# Side-chain replacements in a nanobody against a YolD-like protein

The target is a YolD-like protein from Bacillaceae.

Target sequence: MIMPEHVEMLNEWYESENFVEKPILSEDQLQEMKQTIQEAVKFKRKIFIFFYDNGKVGLVEGIIKGHGMGKLEVENNDGVDYLAPSEVVDVSIV

Starting nanobody, numbered sequentially: EVQLQASGGGLVQAGGSLRLSCAASRSISNILFSGWYRQAPGKQRELVASILFRSIILYPDSVKGRFAISRDNAENTVYLQMNSLKPEDTAVYYCNTRLTDGNDFWGQGTQVTVSS

The predicted pose of the binder on its target:
């Protein structure tokens, strides 16, 4: 099995030095995101995860296999990606 | 098939305002994110504003505080309000919408020209 790049950056966005600040999420947005992640884990649903890394926002998709050492383990066709929950800025299961 | 129509560009003096619109040809239920990008001659296309799934909004420092992205689902339209325009904002502006199934749609560009 090939272990491909763990991150798919937004195509147009990652080629720019045009950096963004990390979004500040409300308590409601954080709680909704947590519930969505819990649902995805419980029902093994595919999830889309936007994450923040040094001025850029990346996107991964896959099924959450669990977490060890405080990281989310996201499995997809390209391999396994590891994300810190603190880096997650938005999620979608549809 | 989804078609995006970008409009609202034009010539404006520095300090002025413009509102860009990106209308979709039909309603879309599986949007992952939408955004506005711009490209000036001889430069790379750059992100101007993005609105993510839960309406989390991203702006680069160059436009933060001056530009505002919004979405009107009833009109199938994404807007970019541009205030305090500067000559360096001169570019062709493109809107885009990415779906959860991997489809990526781009509107035709709309020219924004800001005179000093």
């Amino acid at each position: 099995m090939i272990m491909p790049e763990h991150v798919e950056m937004l195509n147009e966005w990652y080629e720019s030095e045009n950096f963004v600040e990390k979004p500040i999420l409300s308590e409601d947005q954080l709680q909704e995101m947590k519930q969505t992640i819990q649902e995805a884990v419980k029902f093994k649903r595919k999830i889309f995860i936007f994450f923040y890394d040094n001025g850029k926002v990346g996107l991964v998709e896959g099924i959450i296999k669990g977490h060890g050492m405080g990281k989310l383990e996201v499995e997809n066709n390209d391999g396994v990606d590891y994300l810190a929950p603190s880096e997650v800025v938005d999620v979608s299961i549809v | 098939e989804v078609q995006l129509q970008a409009s609202g560009g034009g010539l404006v003096q520095a300090g002025g305002s413009l509102r860009l619109s990106c209308a979709a040809s039909r309603s879309i239920s599986n949007i992952l994110f939408s955004g506005w990008y711009r490209q000036a001659p001889g430069k790379q296309r750059e992100l101007v504003a993005s609105i993510l799934f839960r309406s989390i909004i991203l702006y680069p420092d160059s436009v933060k505080g001056r530009f505002a992205i919004s979405r009107d689902n009833a009109e199938n339209t994404v807007y970019l309000q541009m205030n305090s325009l500067k000559p360096e904002d001169t570019a062709v502006y493109y809107c885009n919408t990415r779906l959860t199934d991997g489809n990526d749609f781009w509107g035709q560009g709309t020219q924004v020209t800001v005179s000093s």

Every structure and binding outcome here comes from computation rather than measurement.

## CDR2 and the target strand around Asp90

Q: Classify the predicted effect on binding of replacing the nanobody's Phe53 with Gly, Arg54 with Tyr and Tyr59 with Phe: increased, decreased or unchanged?

A: Decreased, sharply. In the starting design, CDR2's Phe53 rests against target Ser92, Arg54 forms salt bridges with target Glu32 and Asp90, and Tyr59 only grazes the target. The variant cannot be placed reliably, so no single replacement can be blamed. The starting design remains the baseline.

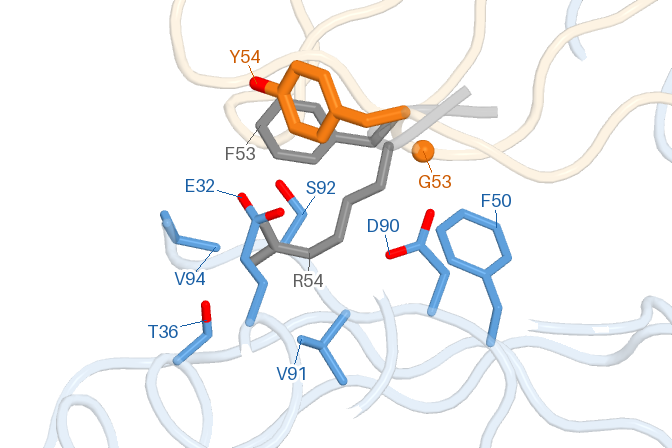
Arg54 to Tyr and Phe53 to Gly near target Glu32, Asp90 and Ser92, with old side chains gray, new ones orange and target residues blue. Dashes in these pictures mark polar contacts in a single prediction; the text counts only contacts that most of the models share.

Q: Do Phe53 to Trp, Ile56 to Leu and Arg98 to Lys compromise predicted binding relative to the baseline?

A: Yes, they compromise it. Trp53 still touches target Ser92 but lacks the backbone hydrogen bond to Asp90, and Leu56 trades target Asp90 for Val89. In CDR3, Lys98 keeps the salt bridge to target Glu8, but binder Asp104 now sits near that like charge. The lost bond and the repulsion may both contribute.

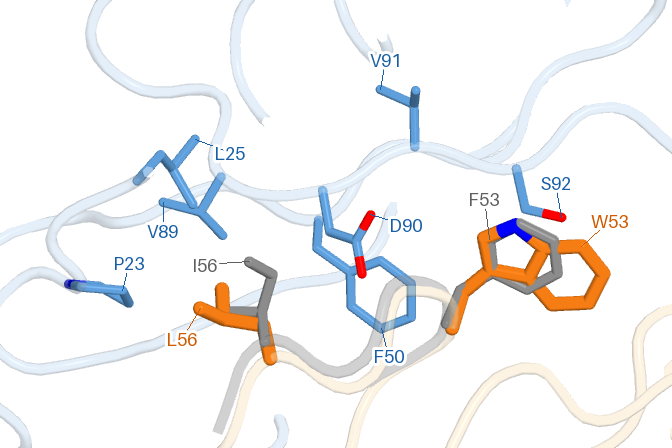
Ile56 to Leu and Phe53 to Trp near target Pro23, Leu25, Val89, Asp90 and Ser92.

Q: Does Arg54 to Asn confer improved recognition of the target in the model?

A: Yes, predicted recognition improves, and this becomes the baseline. Asn54 gives up both salt bridges and the hydrogen bonds to target Thr36 and Val91, keeping only the backbone bond to Asp90. The contacts do not explain the gain, though a short polar side chain may be easier to accommodate.

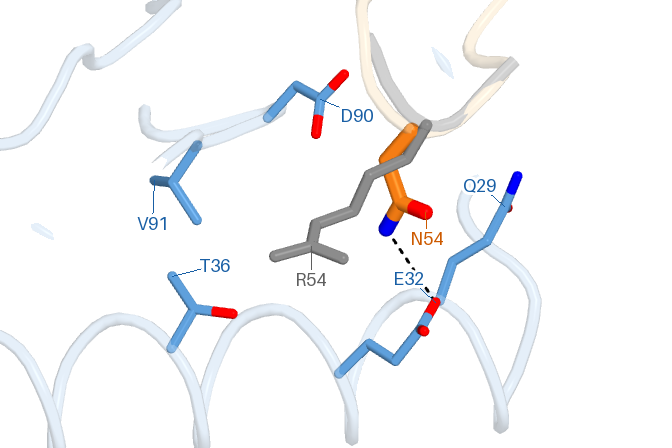
Arg54 to Asn near target Glu32, Thr36, Asp90 and Val91.

## The target's aromatic surface

Q: Claim: the variant with Phe33 to Ser, Thr100 to Val and Asp104 to Glu is a better predicted binder than the baseline. Agree or disagree?

A: Agree, it is predicted to bind better, and all three carry forward. In CDR1, Ser33 abandons the contacts with target Leu10 and Phe50. In CDR3, Val100 meets target Phe48 as Thr did, while position 104 stays unengaged.

The nanobody shifts, losing some framework contacts, and its Phe53 now reaches target Phe48, Phe50 and Val91. Removing bulk at 33 may permit this, but no replacement is tested alone.

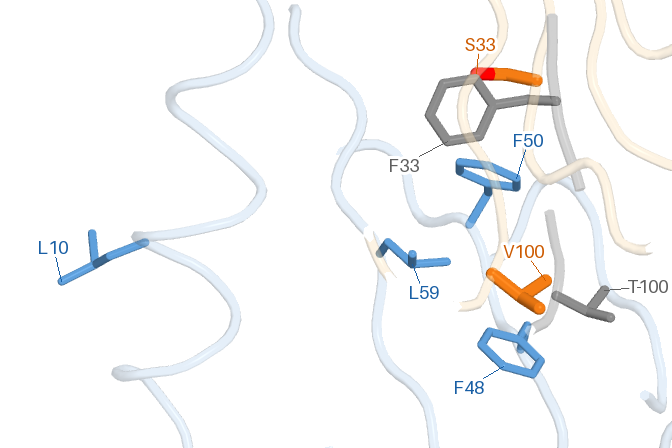
Thr100 to Val and Phe33 to Ser near target Leu10, Phe48 and Phe50.

Q: Are Leu32 to Ser, Phe53 to Thr and Tyr59 to Ile likely to strengthen binding?

A: No, they are predicted to weaken it. Ser32 in CDR1 leaves target Leu59. Thr53 hydrogen-bonds to target Ser92 but no longer covers Phe48 and Phe50, and Ile59 loses a backbone bond to target Glu21. As the pose shifts, Asn54 also loses hydrogen bonds it has acquired with target Asp90 and Val91. Small polar groups probably cover this hydrophobic surface poorly.

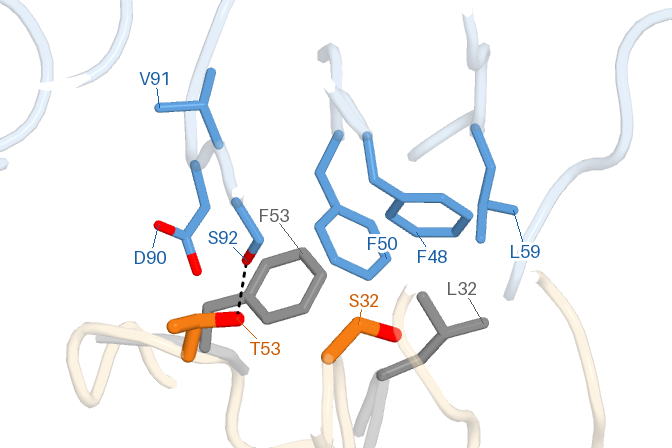
Phe53 to Thr and Leu32 to Ser near target Phe48, Phe50, Leu59 and Ser92.

Q: Classify the predicted effect of Ser33 to Ala, Ile57 to Thr and Leu58 to Ile: is binding increased, decreased or unchanged?

A: Increased, and all three join the baseline. Ala33 now touches target Trp13, and CDR2's Ile58 exchanges target Pro23 for Trp13 while keeping Val20 and Val57. Thr57 merely brushes the target, as Ile did. Binder Leu52 and Arg98 also engage Trp13, and framework Leu47 reaches target Tyr14. Enclosing the tryptophan's large ring plausibly explains the shared gain.

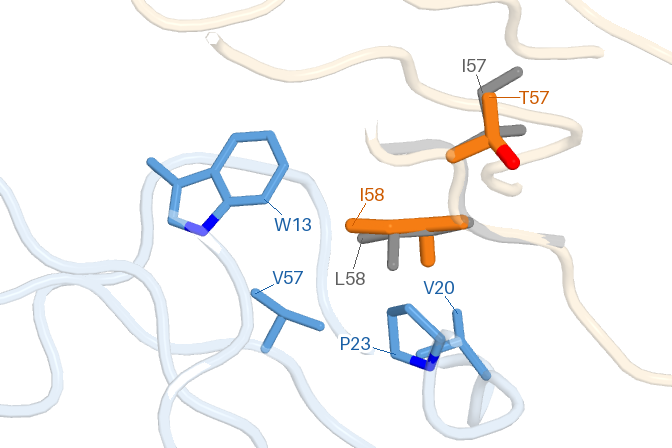
Leu58 to Ile and Ile57 to Thr near target Trp13, Val20, Pro23 and Val57.

Q: Do Phe53 to Glu, Ile58 to Ala and Tyr59 to Phe compromise predicted binding?

A: Yes, severely, and no dependable pose emerges. Glu53 would put a negative charge beside target Asp90 and the hydrophobic Phe48 and Phe50, while Ala58 would offer less surface to target Trp13. Either could be costly, and the share due to Phe59 is unknown.

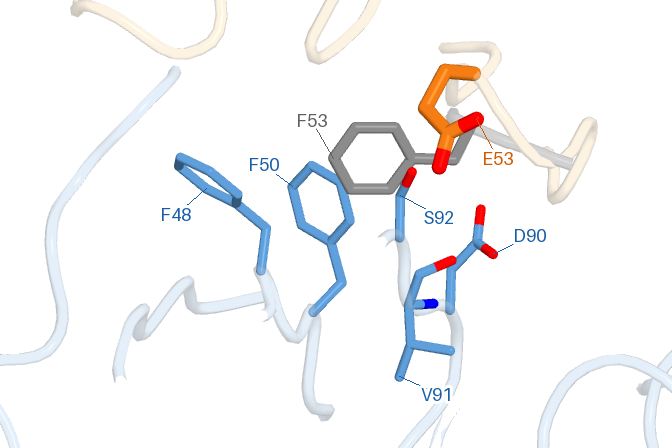
Phe53 to Glu, laid onto the baseline pose, near target Phe48, Phe50 and Asp90.

Q: Does Leu32 to Val confer improved recognition in the model?

A: No, predicted recognition worsens. Val32 touches the same target residues, Phe50 and Leu59, but binder Arg98 loses its hydrogen bond to the backbone of target Trp13. The shorter side chain may fill the space less well and subtly alter how the nanobody sits.

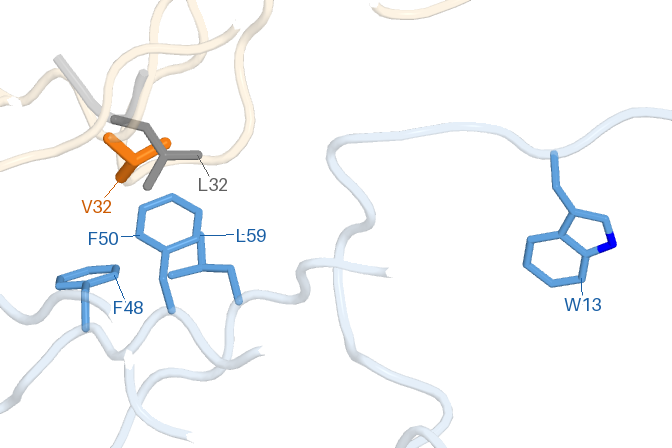
Leu32 to Val near target Trp13, Phe48, Phe50 and Leu59.

## Around binder position 54

Q: Claim: the Asn54 to Ile variant is a better predicted binder than the baseline. Agree or disagree?

A: Disagree; it is predicted to bind far worse. Ile54 lies against target Gln29, Glu32 and Asp90 and keeps the backbone bond, but cannot make Asn's side-chain hydrogen bonds to Asp90 and the Val91 backbone. Contacts with target Trp13 and Tyr14 are lost too, suggesting that a poor fit in this polar spot disturbs the wider interface.

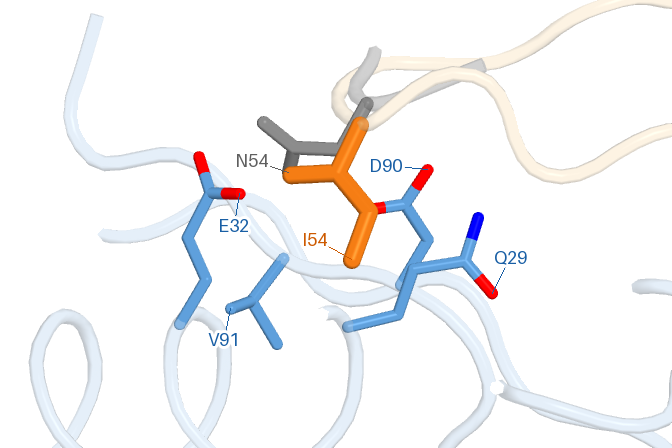
Asn54 to Ile near target Gln29, Glu32, Asp90 and Val91.

Q: Are Asn54 to Gly, Ile56 to Val and Ile58 to Leu likely to strengthen binding?

A: No, the model has them weakening it. Gly54 makes no lasting contact, Val56 falls short of target Leu25 and Gln29, and Leu58 leaves target Trp13 for Pro23. Binder Phe53 and Arg98 also lose their hydrogen bonds to the target. Several losses probably add up.

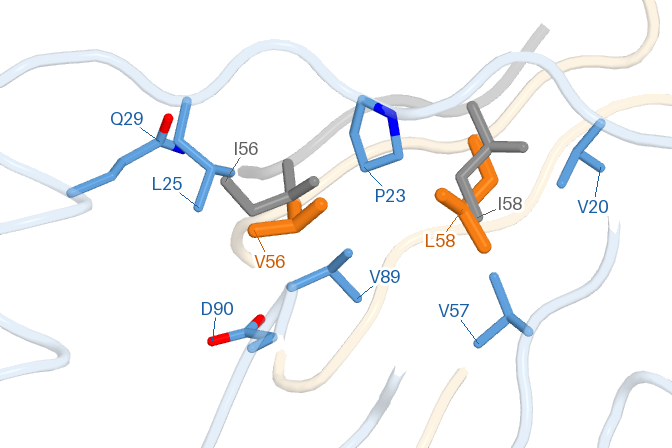
Ile56 to Val and Ile58 to Leu near target Val20, Pro23, Leu25 and Gln29.

Q: Classify the predicted effect of Ala33 to Phe, Asn54 to Arg and Val100 to Thr: is binding increased, decreased or unchanged?

A: Decreased, by a wide margin. All three restore starting residues. Arg54 regains its salt bridges, and Thr100 still meets target Phe48. Phe33 returns to target Leu10 and Phe50, while binder Phe53 loses both target phenylalanines and binder Leu52 loses Trp13. This fits the idea that a ring at 33 competes with Phe53 for the same surface.

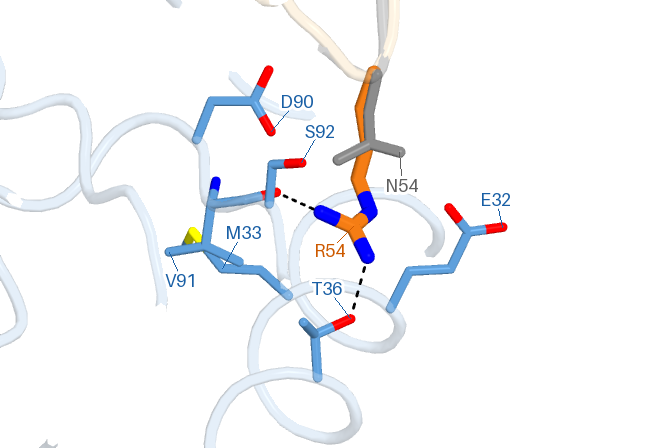
Asn54 to Arg near target Glu32, Thr36, Asp90 and Val91.

## The CDR loops across the target's strands and loops

Q: Do Leu52 to Ile, Phe53 to Tyr and Ile56 to Glu compromise predicted binding?

A: No, the variant roughly matches the baseline, which stays. The pose, however, is different. Ile52 only skims target Val57, Glu56 has no stable partner, and Tyr53 moves to target Asn18, Val20 and Val57, hydrogen-bonding to the backbone of Asn18 and Val57. The tie therefore does not show that the baseline pose tolerates these replacements.

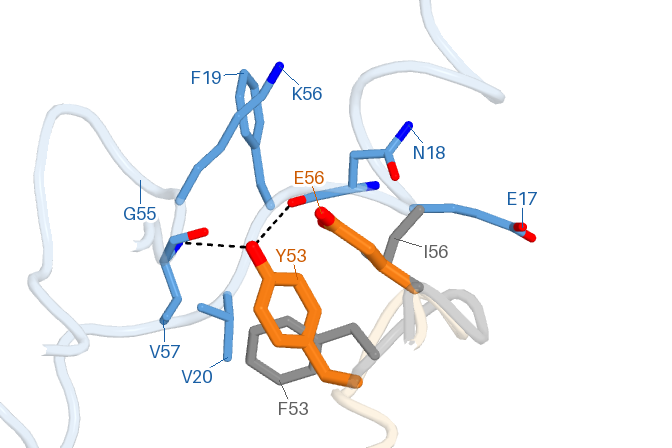
Phe53 to Tyr and Ile56 to Glu, with the old binder laid onto the new pose, near target Asn18, Val20 and Val57.

Q: Do Ser50 to Val, Asn54 to Lys and Arg98 to Tyr confer improved recognition in the model?

A: No, predicted recognition worsens greatly. Position 50 in CDR2 stays marginal. Lys54 gains a salt bridge to target Glu32 but lacks Asn's side-chain hydrogen bonds, and Tyr98 leaves target Trp13 for Met9. Binder Ala33 and Leu52 lose Trp13 as well. The salt bridge appears not to compensate.

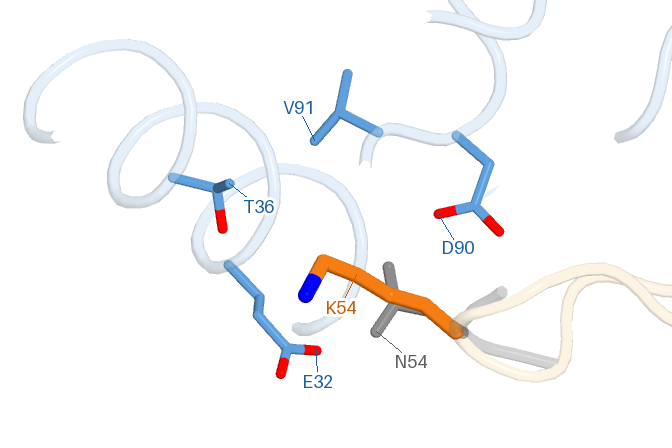
Asn54 to Lys near target Glu32, Asp90 and Val91.

Q: Claim: the Ile56 to Phe variant is a better predicted binder than the baseline. Agree or disagree?

A: Disagree; it is predicted to bind much worse, and its placement is uncertain. Ile56 nestles among target Pro23, Leu25, Gln29 and Asp90. A rigid aromatic ring is probably too large for that niche.

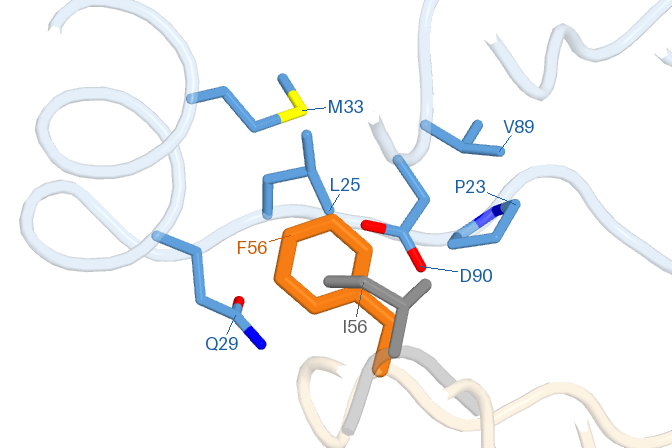
Ile56 to Phe near target Pro23, Leu25, Gln29 and Asp90.

Q: Are Asn54 to Ile, Ile58 to Pro and Arg98 to Ala likely to strengthen binding?

A: No, they are predicted to weaken it drastically, leaving no credible pose. Ile54 is already costly alone. Pro58 may distort its strand, and Ala98 removes the side chain that hydrogen-bonds to target Trp13, but their separate effects are unknown.

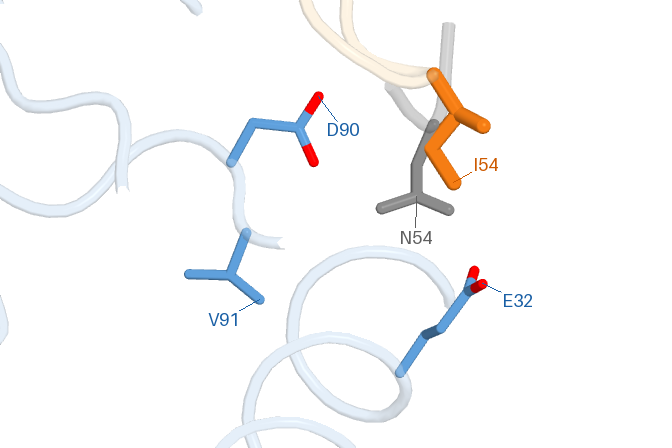
Asn54 to Ile, laid onto the baseline pose, near target Glu32, Asp90 and Val91.

Q: Classify the predicted effect of Leu52 to Asn: is binding increased, decreased or unchanged?

A: Decreased, steeply, with no trustworthy complex. Leu52 lies against target Trp13, Phe50 and Asp90. Asn is similar in size but polar, and burying its amide beside two aromatic rings is probably unfavorable.

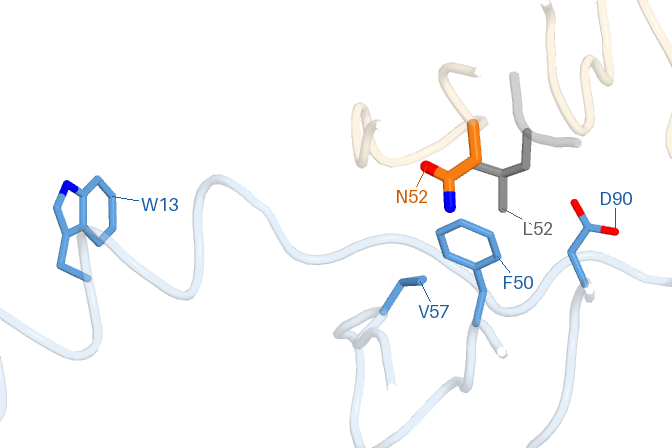
Leu52 to Asn near target Trp13, Phe50 and Asp90.

Q: Does Leu32 to Phe compromise predicted binding?

A: Yes, heavily, and the model finds no convincing arrangement. Leu32 fits against target Phe50 and Leu59. Since the smaller Val also fares worse, this site seems to select for size and shape as well as hydrophobicity.

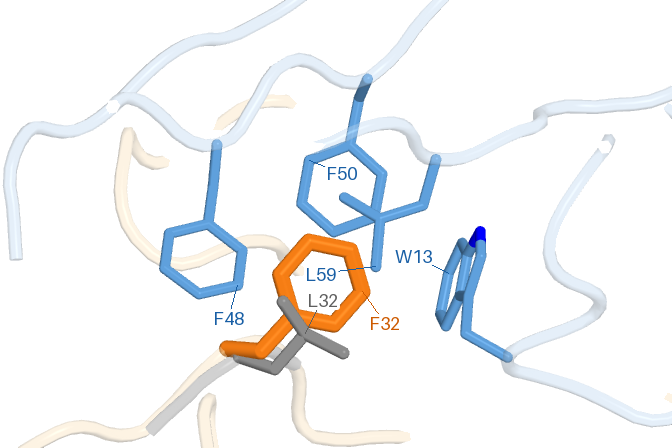
Leu32 to Phe, laid onto the baseline pose, near target Phe48, Phe50 and Leu59.

## What the target wants

The best design carries Phe33 to Ala, Arg54 to Asn, Ile57 to Thr, Leu58 to Ile, Thr100 to Val and Asp104 to Glu. It is predicted to bind far better than the starting nanobody, with a confidently modelled interface.

Final sequence: EVQLQASGGGLVQAGGSLRLSCAASRSISNILASGWYRQAPGKQRELVASILFNSITIYPDSVKGRFAISRDNAENTVYLQMNSLKPEDTAVYYCNTRLVDGNEFWGQGTQVTVSS

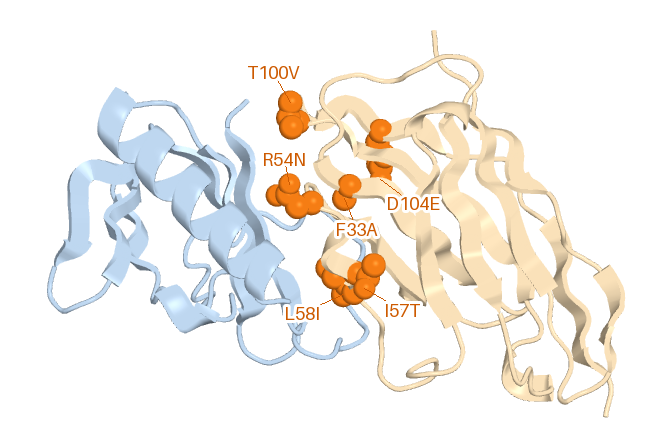
The final complex, with the target pale blue, the binder pale orange and side chains that differ from the start as orange spheres.

The predictions favor close-fitting hydrophobic cover for target Phe48, Phe50 and Leu59, supplied by binder Leu32, Leu52, Phe53 and Val100. They also favor enclosing target Trp13 with a small residue at binder position 33, together with Leu52, Ile58 and Arg98. Beside target Asp90 and Val91, they prefer a compact hydrogen-bonding Asn54, with Ile56 filling the niche at target Pro23 and Leu25.

The clearest things to avoid, each tested alone, are Phe or Val at 32, Asn at 52, Ile or Arg at 54, and Phe at 56. Evidence for the other positions comes from grouped replacements and is less certain. In these predictions, fit around the aromatic residues appears to matter more than extra salt bridges.